Student: The target is an ABM domain-containing protein from Prymnesiophyceae: MGWVLSIKMTFGSAAERDRFGELFRPLAEWVTANEPNTLAYDLLLSDKDECVACVFERYATKADLATHQQSEPFKAFKAGLAEAEAAGTIHRVSVDGHSFNEAQVGHMQRRG

The starting design is a 72-residue minibinder: EELTEEELEVIMAFAEEIEKEINKEMKDFAEFEPKVLEILEKGLDKVKNEERKKRILNAIRIEIEMIKNGGM

In silico complex, binder last:
């Protein structure tokens, strides 16, 4: 049914994780309002490491990722992130990304 | 500080090539890697600040690591 991305990122500092969240927020709000086939688009903050966050994305199909990535708000987010990284105001130390097919196992219910 | 037009072009060109390879289902990273290196060499020669260059290279490394598992 659905297709999922889990993108865990380690930032150079807690402040840089916070700045990433500020940059990400307008994109996430736009996605929520404008992309019906993006079924989840969440920023998650590690409760163990203040430098770690995860972006969790769920799409109706894998092809919906391409649609999302072609949007102007996504391009603006990527450009803003590239600018911040070149300037040193956001530094990503590492990333651990992975994609999944939904297995339809368990008793999950959608919310909202 | 804003990115120069040239620095942004390097990052955006790299992102575009990664998207193309994701859409084609990458079979041989060694063939893909030389193309990426050509794009980087052409753009990075224009970036004179060594610390800024290192930060751009790190950003590109992060983007490459993402394509291994579906990209963002």

How does it sit?

Tutor: Every structure and binding verdict here comes from computation rather than experiment. The binder's L3, L8 and I11 lie against a target helix around A79 to A86. Binder helix 3 surrounds target A86 with R52, R55 and I56, rests I62 and M66 on the strand residue V95, and pairs E63 with target K78 and R92.

Student: Would a binder with E19H and R52H outcompete the starting design?

Tutor: No, it is predicted to lose badly. E19 grazes target Q69 and R52 rests on target A86, but the mutant has no reliable pose, so contacts cannot show which mutation hurts.

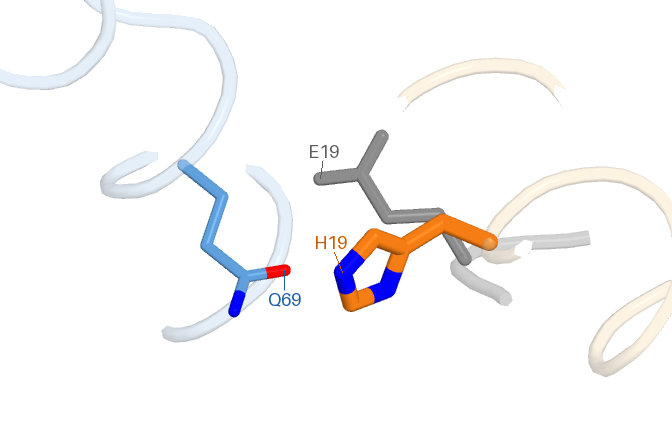
E19H laid onto the earlier pose near target Q69, with the old side chain gray, the new one orange and target residues blue. Here and below, any dashes link polar atoms that lie close in one sampled model; only those that persist from model to model count as bonds in the text.

Student: Is the effect of A59V with G71S on affinity positive, negative or null?

Tutor: Negative, in the prediction. A59 sits against target E85, while G71 has no lasting contact. A branched valine might crowd E85, but the mutant's placement is too uncertain to tell.

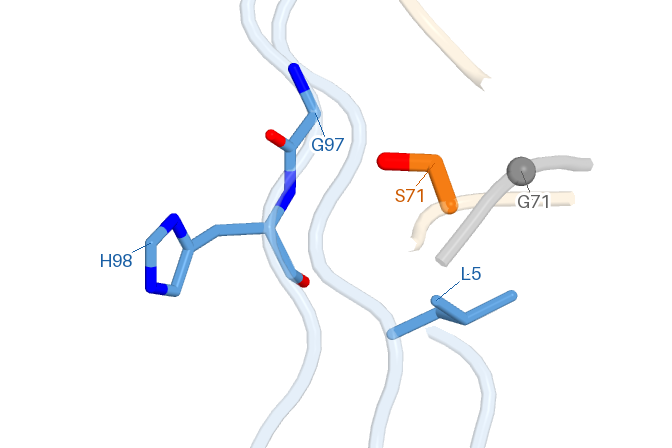
G71S with target L5, G97 and H98.

Student: Say what I62L with E65K does to the interaction.

Tutor: It loosens the modelled interaction. I62 lies across target R92, S94 and V95, and E65 only brushes V95. With no dependable pose, I cannot separate the altered shape from the reversed charge.

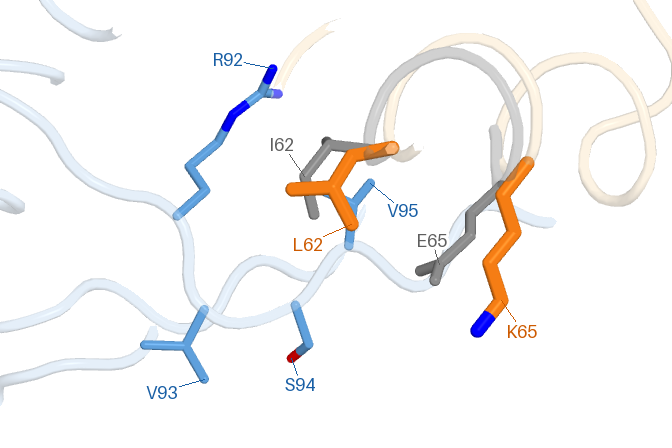
I62L and E65K with target R92 to V95.

Student: Do R52H and R55N strengthen or weaken the complex?

Tutor: They are predicted to strengthen it, and this becomes the working design. N55 keeps the arginine's hydrogen bond to the backbone of target A86 but releases A87 and G88, while H52 only skims A86 and A87. Binder L3 shifts from target A82 to A87, and binder L8 meets target E83. Shorter side chains may let this alanine-rich patch settle closer.

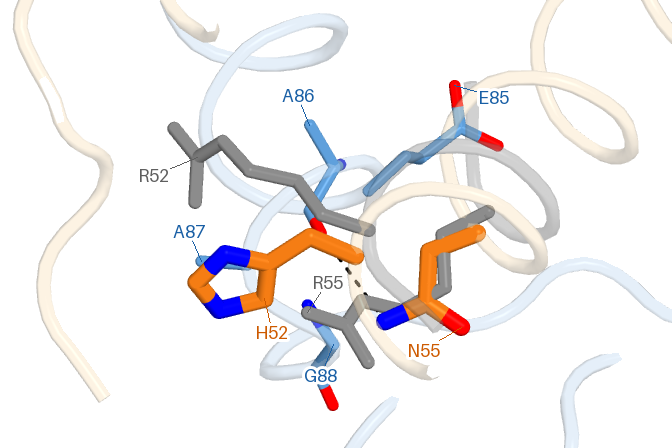
R55N and R52H with target E85 to G88.

Student: After L8K and M66T, does binding go down?

Tutor: No, predicted binding stays about level, and neither is kept. K8 largely lets go of target E83, and T66 holds target I7 but loses V95. A new contact between binder N69 and target G97 may compensate.

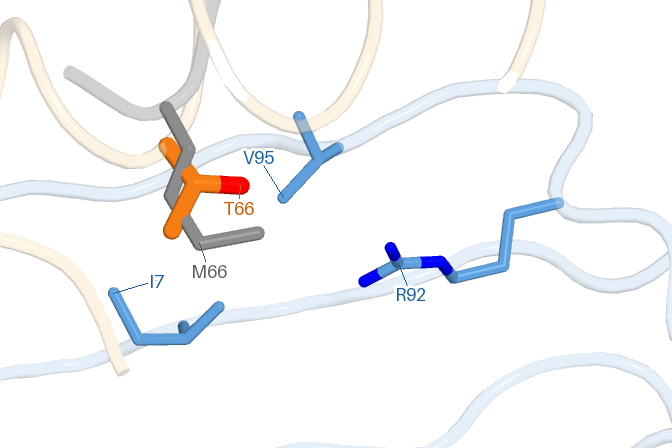
M66T with target I7, R92 and V95.

Student: How do I22M and N55R look for binding?

Tutor: Very poor: predicted binding deteriorates sharply, leaving no trustworthy pose. In the working design, I22 touches target Q69 and N55 bonds to target A86. Restoring the long arginine may undo the earlier gain, though M22 could also be responsible.

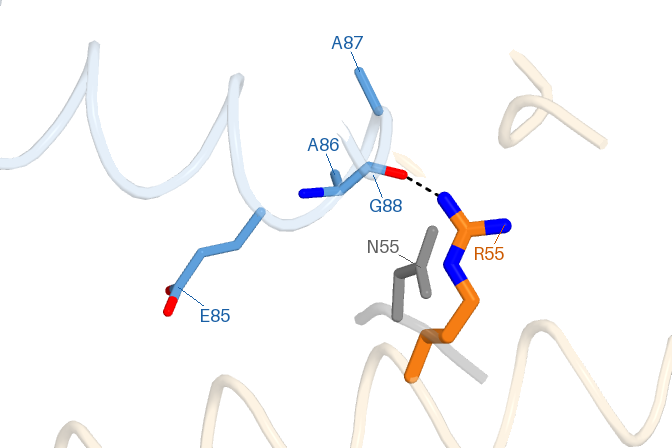
N55R with target E85 to G88.

Student: Would the I62V and G70A mutant outcompete the working design?

Tutor: No, I expect it to lose. A70 gains contact with target H98 and a backbone hydrogen bond to S99, but V62, one carbon shorter, loses target S94. The gains in the loop apparently fall short of the pair's cost.

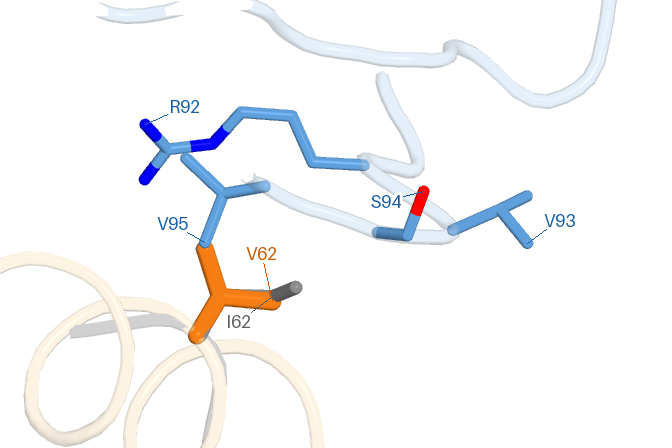
I62V with target R92 to V95.

Student: Is the effect of E1S with E19H positive, negative or null?

Tutor: Positive for predicted affinity, so both carry forward. S1 forms a backbone-to-backbone hydrogen bond with target A87, which E1 hardly reaches. Position 19 gives up a salt bridge to target K75, but the histidine lies against F74 and K75 and bonds to the backbone of Q69. Either mutation could supply the gain; E19H fares very differently here than with R52H in the starting design.

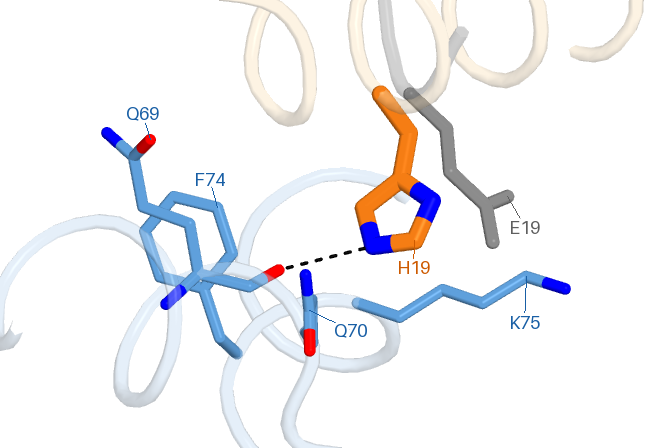
E19H with target Q69, Q70, F74 and K75.

Student: Say what I22N does to the interaction.

Tutor: It tightens the computed interaction and joins the working design. N22 stays against target Q69, while binder positions 22 and 19 both lose target F74. This lone mutation earns the credit, perhaps because a small amide suits the polar glutamine better than a hydrocarbon does.

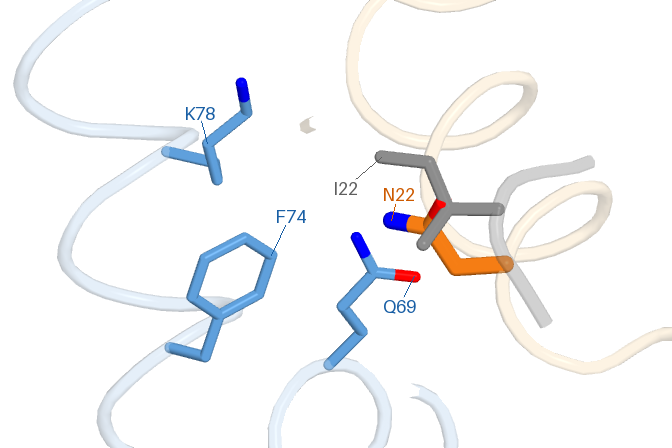
I22N with target Q69, F74 and K78.

Student: Do H19R and N22Q strengthen or weaken the complex?

Tutor: They greatly weaken it in the model. H19's contact with target K75 and N22's with target Q69 give way to glancing touches, and binder E16 loses its salt bridge to K75. The longer side chains may fit poorly, and arginine brings positive charge near target K75 and K78.

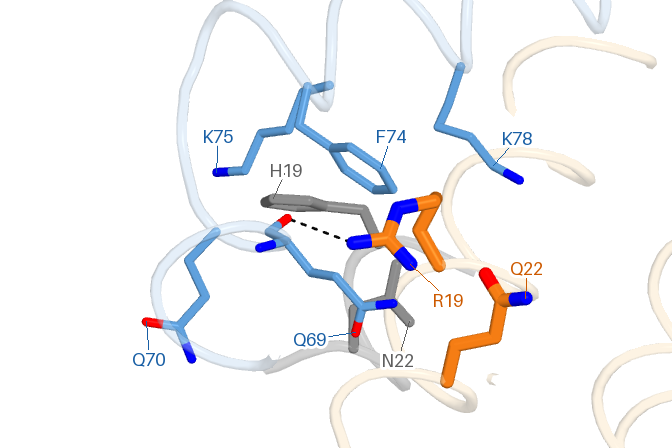
H19R and N22Q with target Q69, F74, K75 and K78.

Student: Does binding drop after L8V and M72L?

Tutor: Yes, predicted binding drops steeply. V8 no longer reaches target E83, while position 72 stays marginal near target L5 and Q69. Binder N23 gains a hydrogen bond to target Q70, but losing leucine's reach at position 8 may matter more.

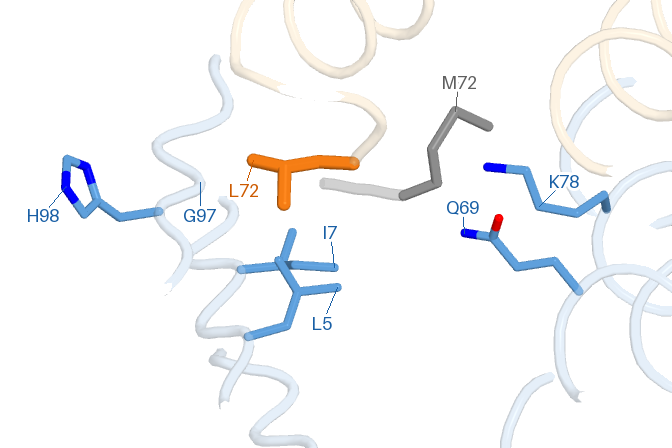
M72L with target L5, I7 and Q69.

Student: How do A15G and E16L look?

Tutor: Poor, with a large fall in expected binding. L16 cannot make the salt bridge to target K75, and G15 loses a faint touch on target A82. Binder S1 and M12 also lose target A87 and E83, respectively, although binder L3 gains E83. Beyond the missing charge, flexible glycine may destabilize helix 1.

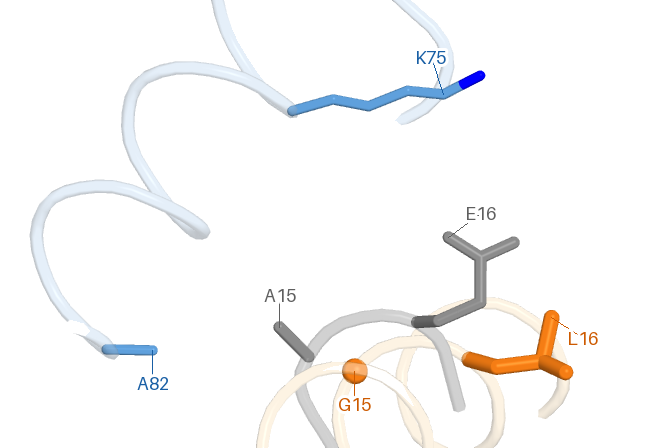
A15G and E16L with target K75 and A82.

Student: Would the N23Q and I62L mutant beat the working design to the target?

Tutor: No, it is predicted to lose by a wide margin. Q23 turns a contact with target Q70 into a hydrogen bond, and L62 keeps isoleucine's partners, so local contacts explain little. The cost may lie elsewhere: binder E16 loses target K75, and binder N22 leaves target Q69.

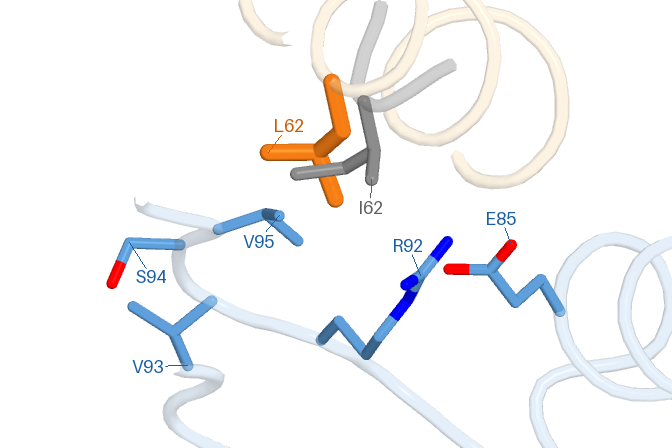
I62L with target E85 and R92 to V95.

Student: Is the effect of N22S with I62T positive, negative or null?

Tutor: Strongly negative, as computed. S22 scarcely reaches target Q69, and T62 keeps target V95 but loses R92 and S94. Both side chains shrink, and threonine puts a hydroxyl where nonpolar packing seems preferred.

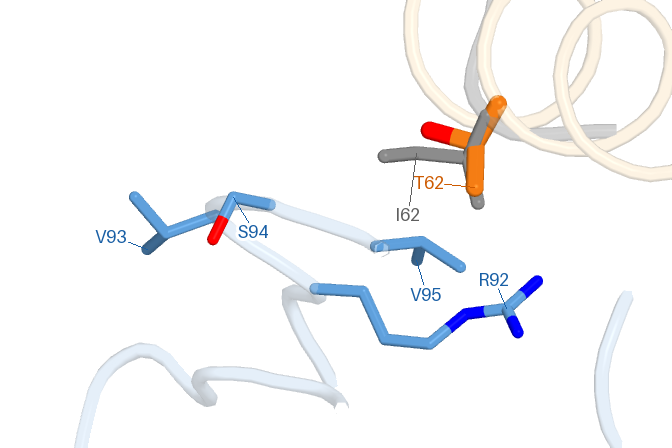
I62T with target R92 to V95.

Student: Tell me what N58H with I64V does to the interaction.

Tutor: It tightens the predicted interaction, and both are kept. H58 retains the hydrogen bond to the backbone of target R92 and lies against H91 instead of bonding to it. Binder R61 loses its bond to target V93, and binder I62 loses target S94. Position 64 has no steady contact either way, so ring packing is the likelier cause, though no mutant isolates it.

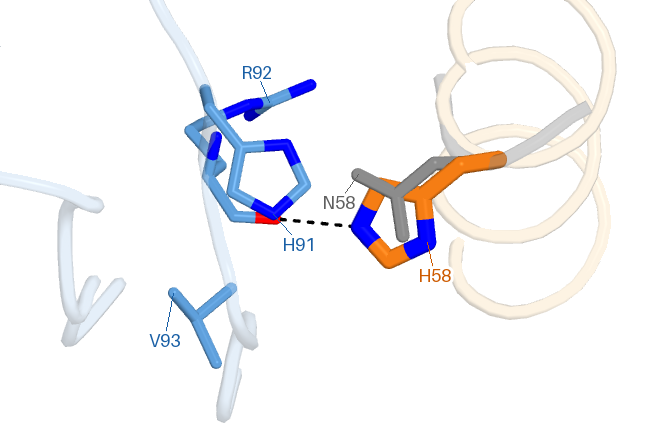
N58H with target H91, R92 and V93.

Student: Do L8I and I56D strengthen or weaken the complex?

Tutor: They are predicted to weaken it severely, and no clear pose emerges. Beforehand, L8 rests on target E83 and I56 on target A86. Burying a charged aspartate against alanine is probably costly, and the branching at position 8 may contribute.

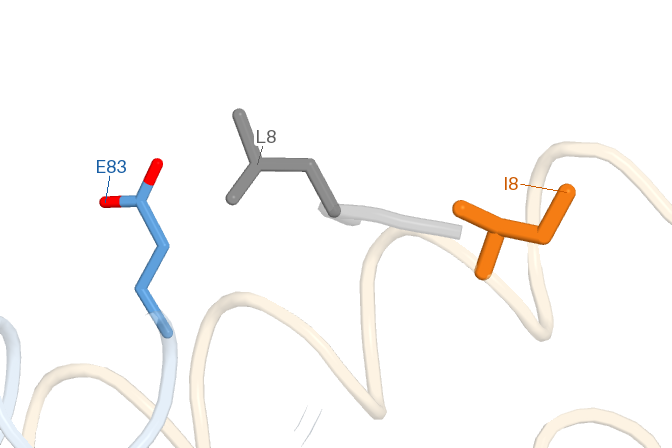
L8I laid onto the earlier pose beside target E83.

Student: With F14Y and N69G, does binding go down?

Tutor: Yes, modelled binding falls a long way. Neither original residue has a steady contact; Y14 now meets target A82, and G69 skims target G97 to S99. Binder L3 and H19 gain target E83 and Q69, respectively, but binder M12 loses E83 and N22 loses target Q69 and Q70. The rearrangement seems a poor trade.

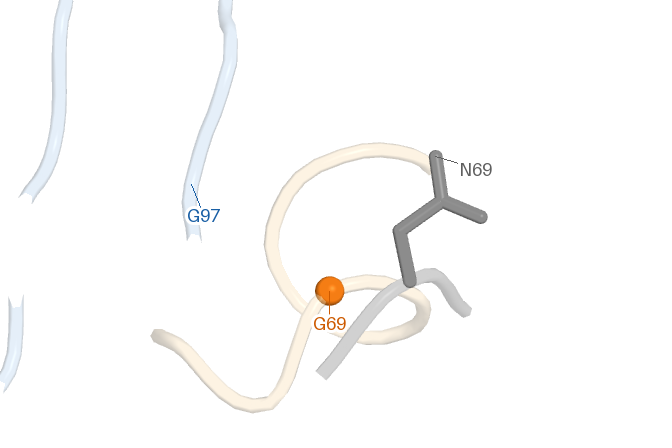
N69G near target G97, with the old binder laid onto the new pose.

Student: Which design comes out best overall?

Tutor: The one carrying E1S, E19H, I22N, R52H, R55N, N58H and I64V. It has a confidently modelled interface and is predicted to bind far better than the start: SELTEEELEVIMAFAEEIHKENNKEMKDFAEFEPKVLEILEKGLDKVKNEEHKKNILHAIRIEVEMIKNGGM

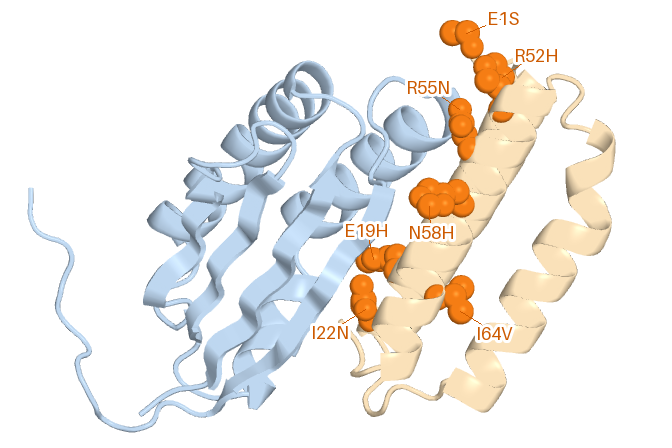
The final complex, with the target pale blue, the binder pale orange and side chains that differ from the start as orange spheres.

Student: So what does this target want from a binder?

Tutor: Along the target helix from A79 to A87, the predictions favor nonpolar binder residues L3, L8, I11, M12 and I56, a small A59, and hydrogen bonds from S1 and N55 to the target backbone. Around target Q69, Q70 and K75, they favor polar partners: an acidic E16, H19 and the compact amide N22. Along target H91 to V95, they favor a ring at binder position 58 and isoleucine at 62, with binder E63 bridging to target K78 and R92. Binder M66 covers V95 but appears more tolerant of change.

They disfavor arginine at binder positions 19 and 55, a charge at 56, valine or isoleucine at 8, and losing the salt bridge from E16. Every mutant replacing I62 also does worse. These warnings all come from paired mutations, so they are less certain than the preference for asparagine over isoleucine at 22.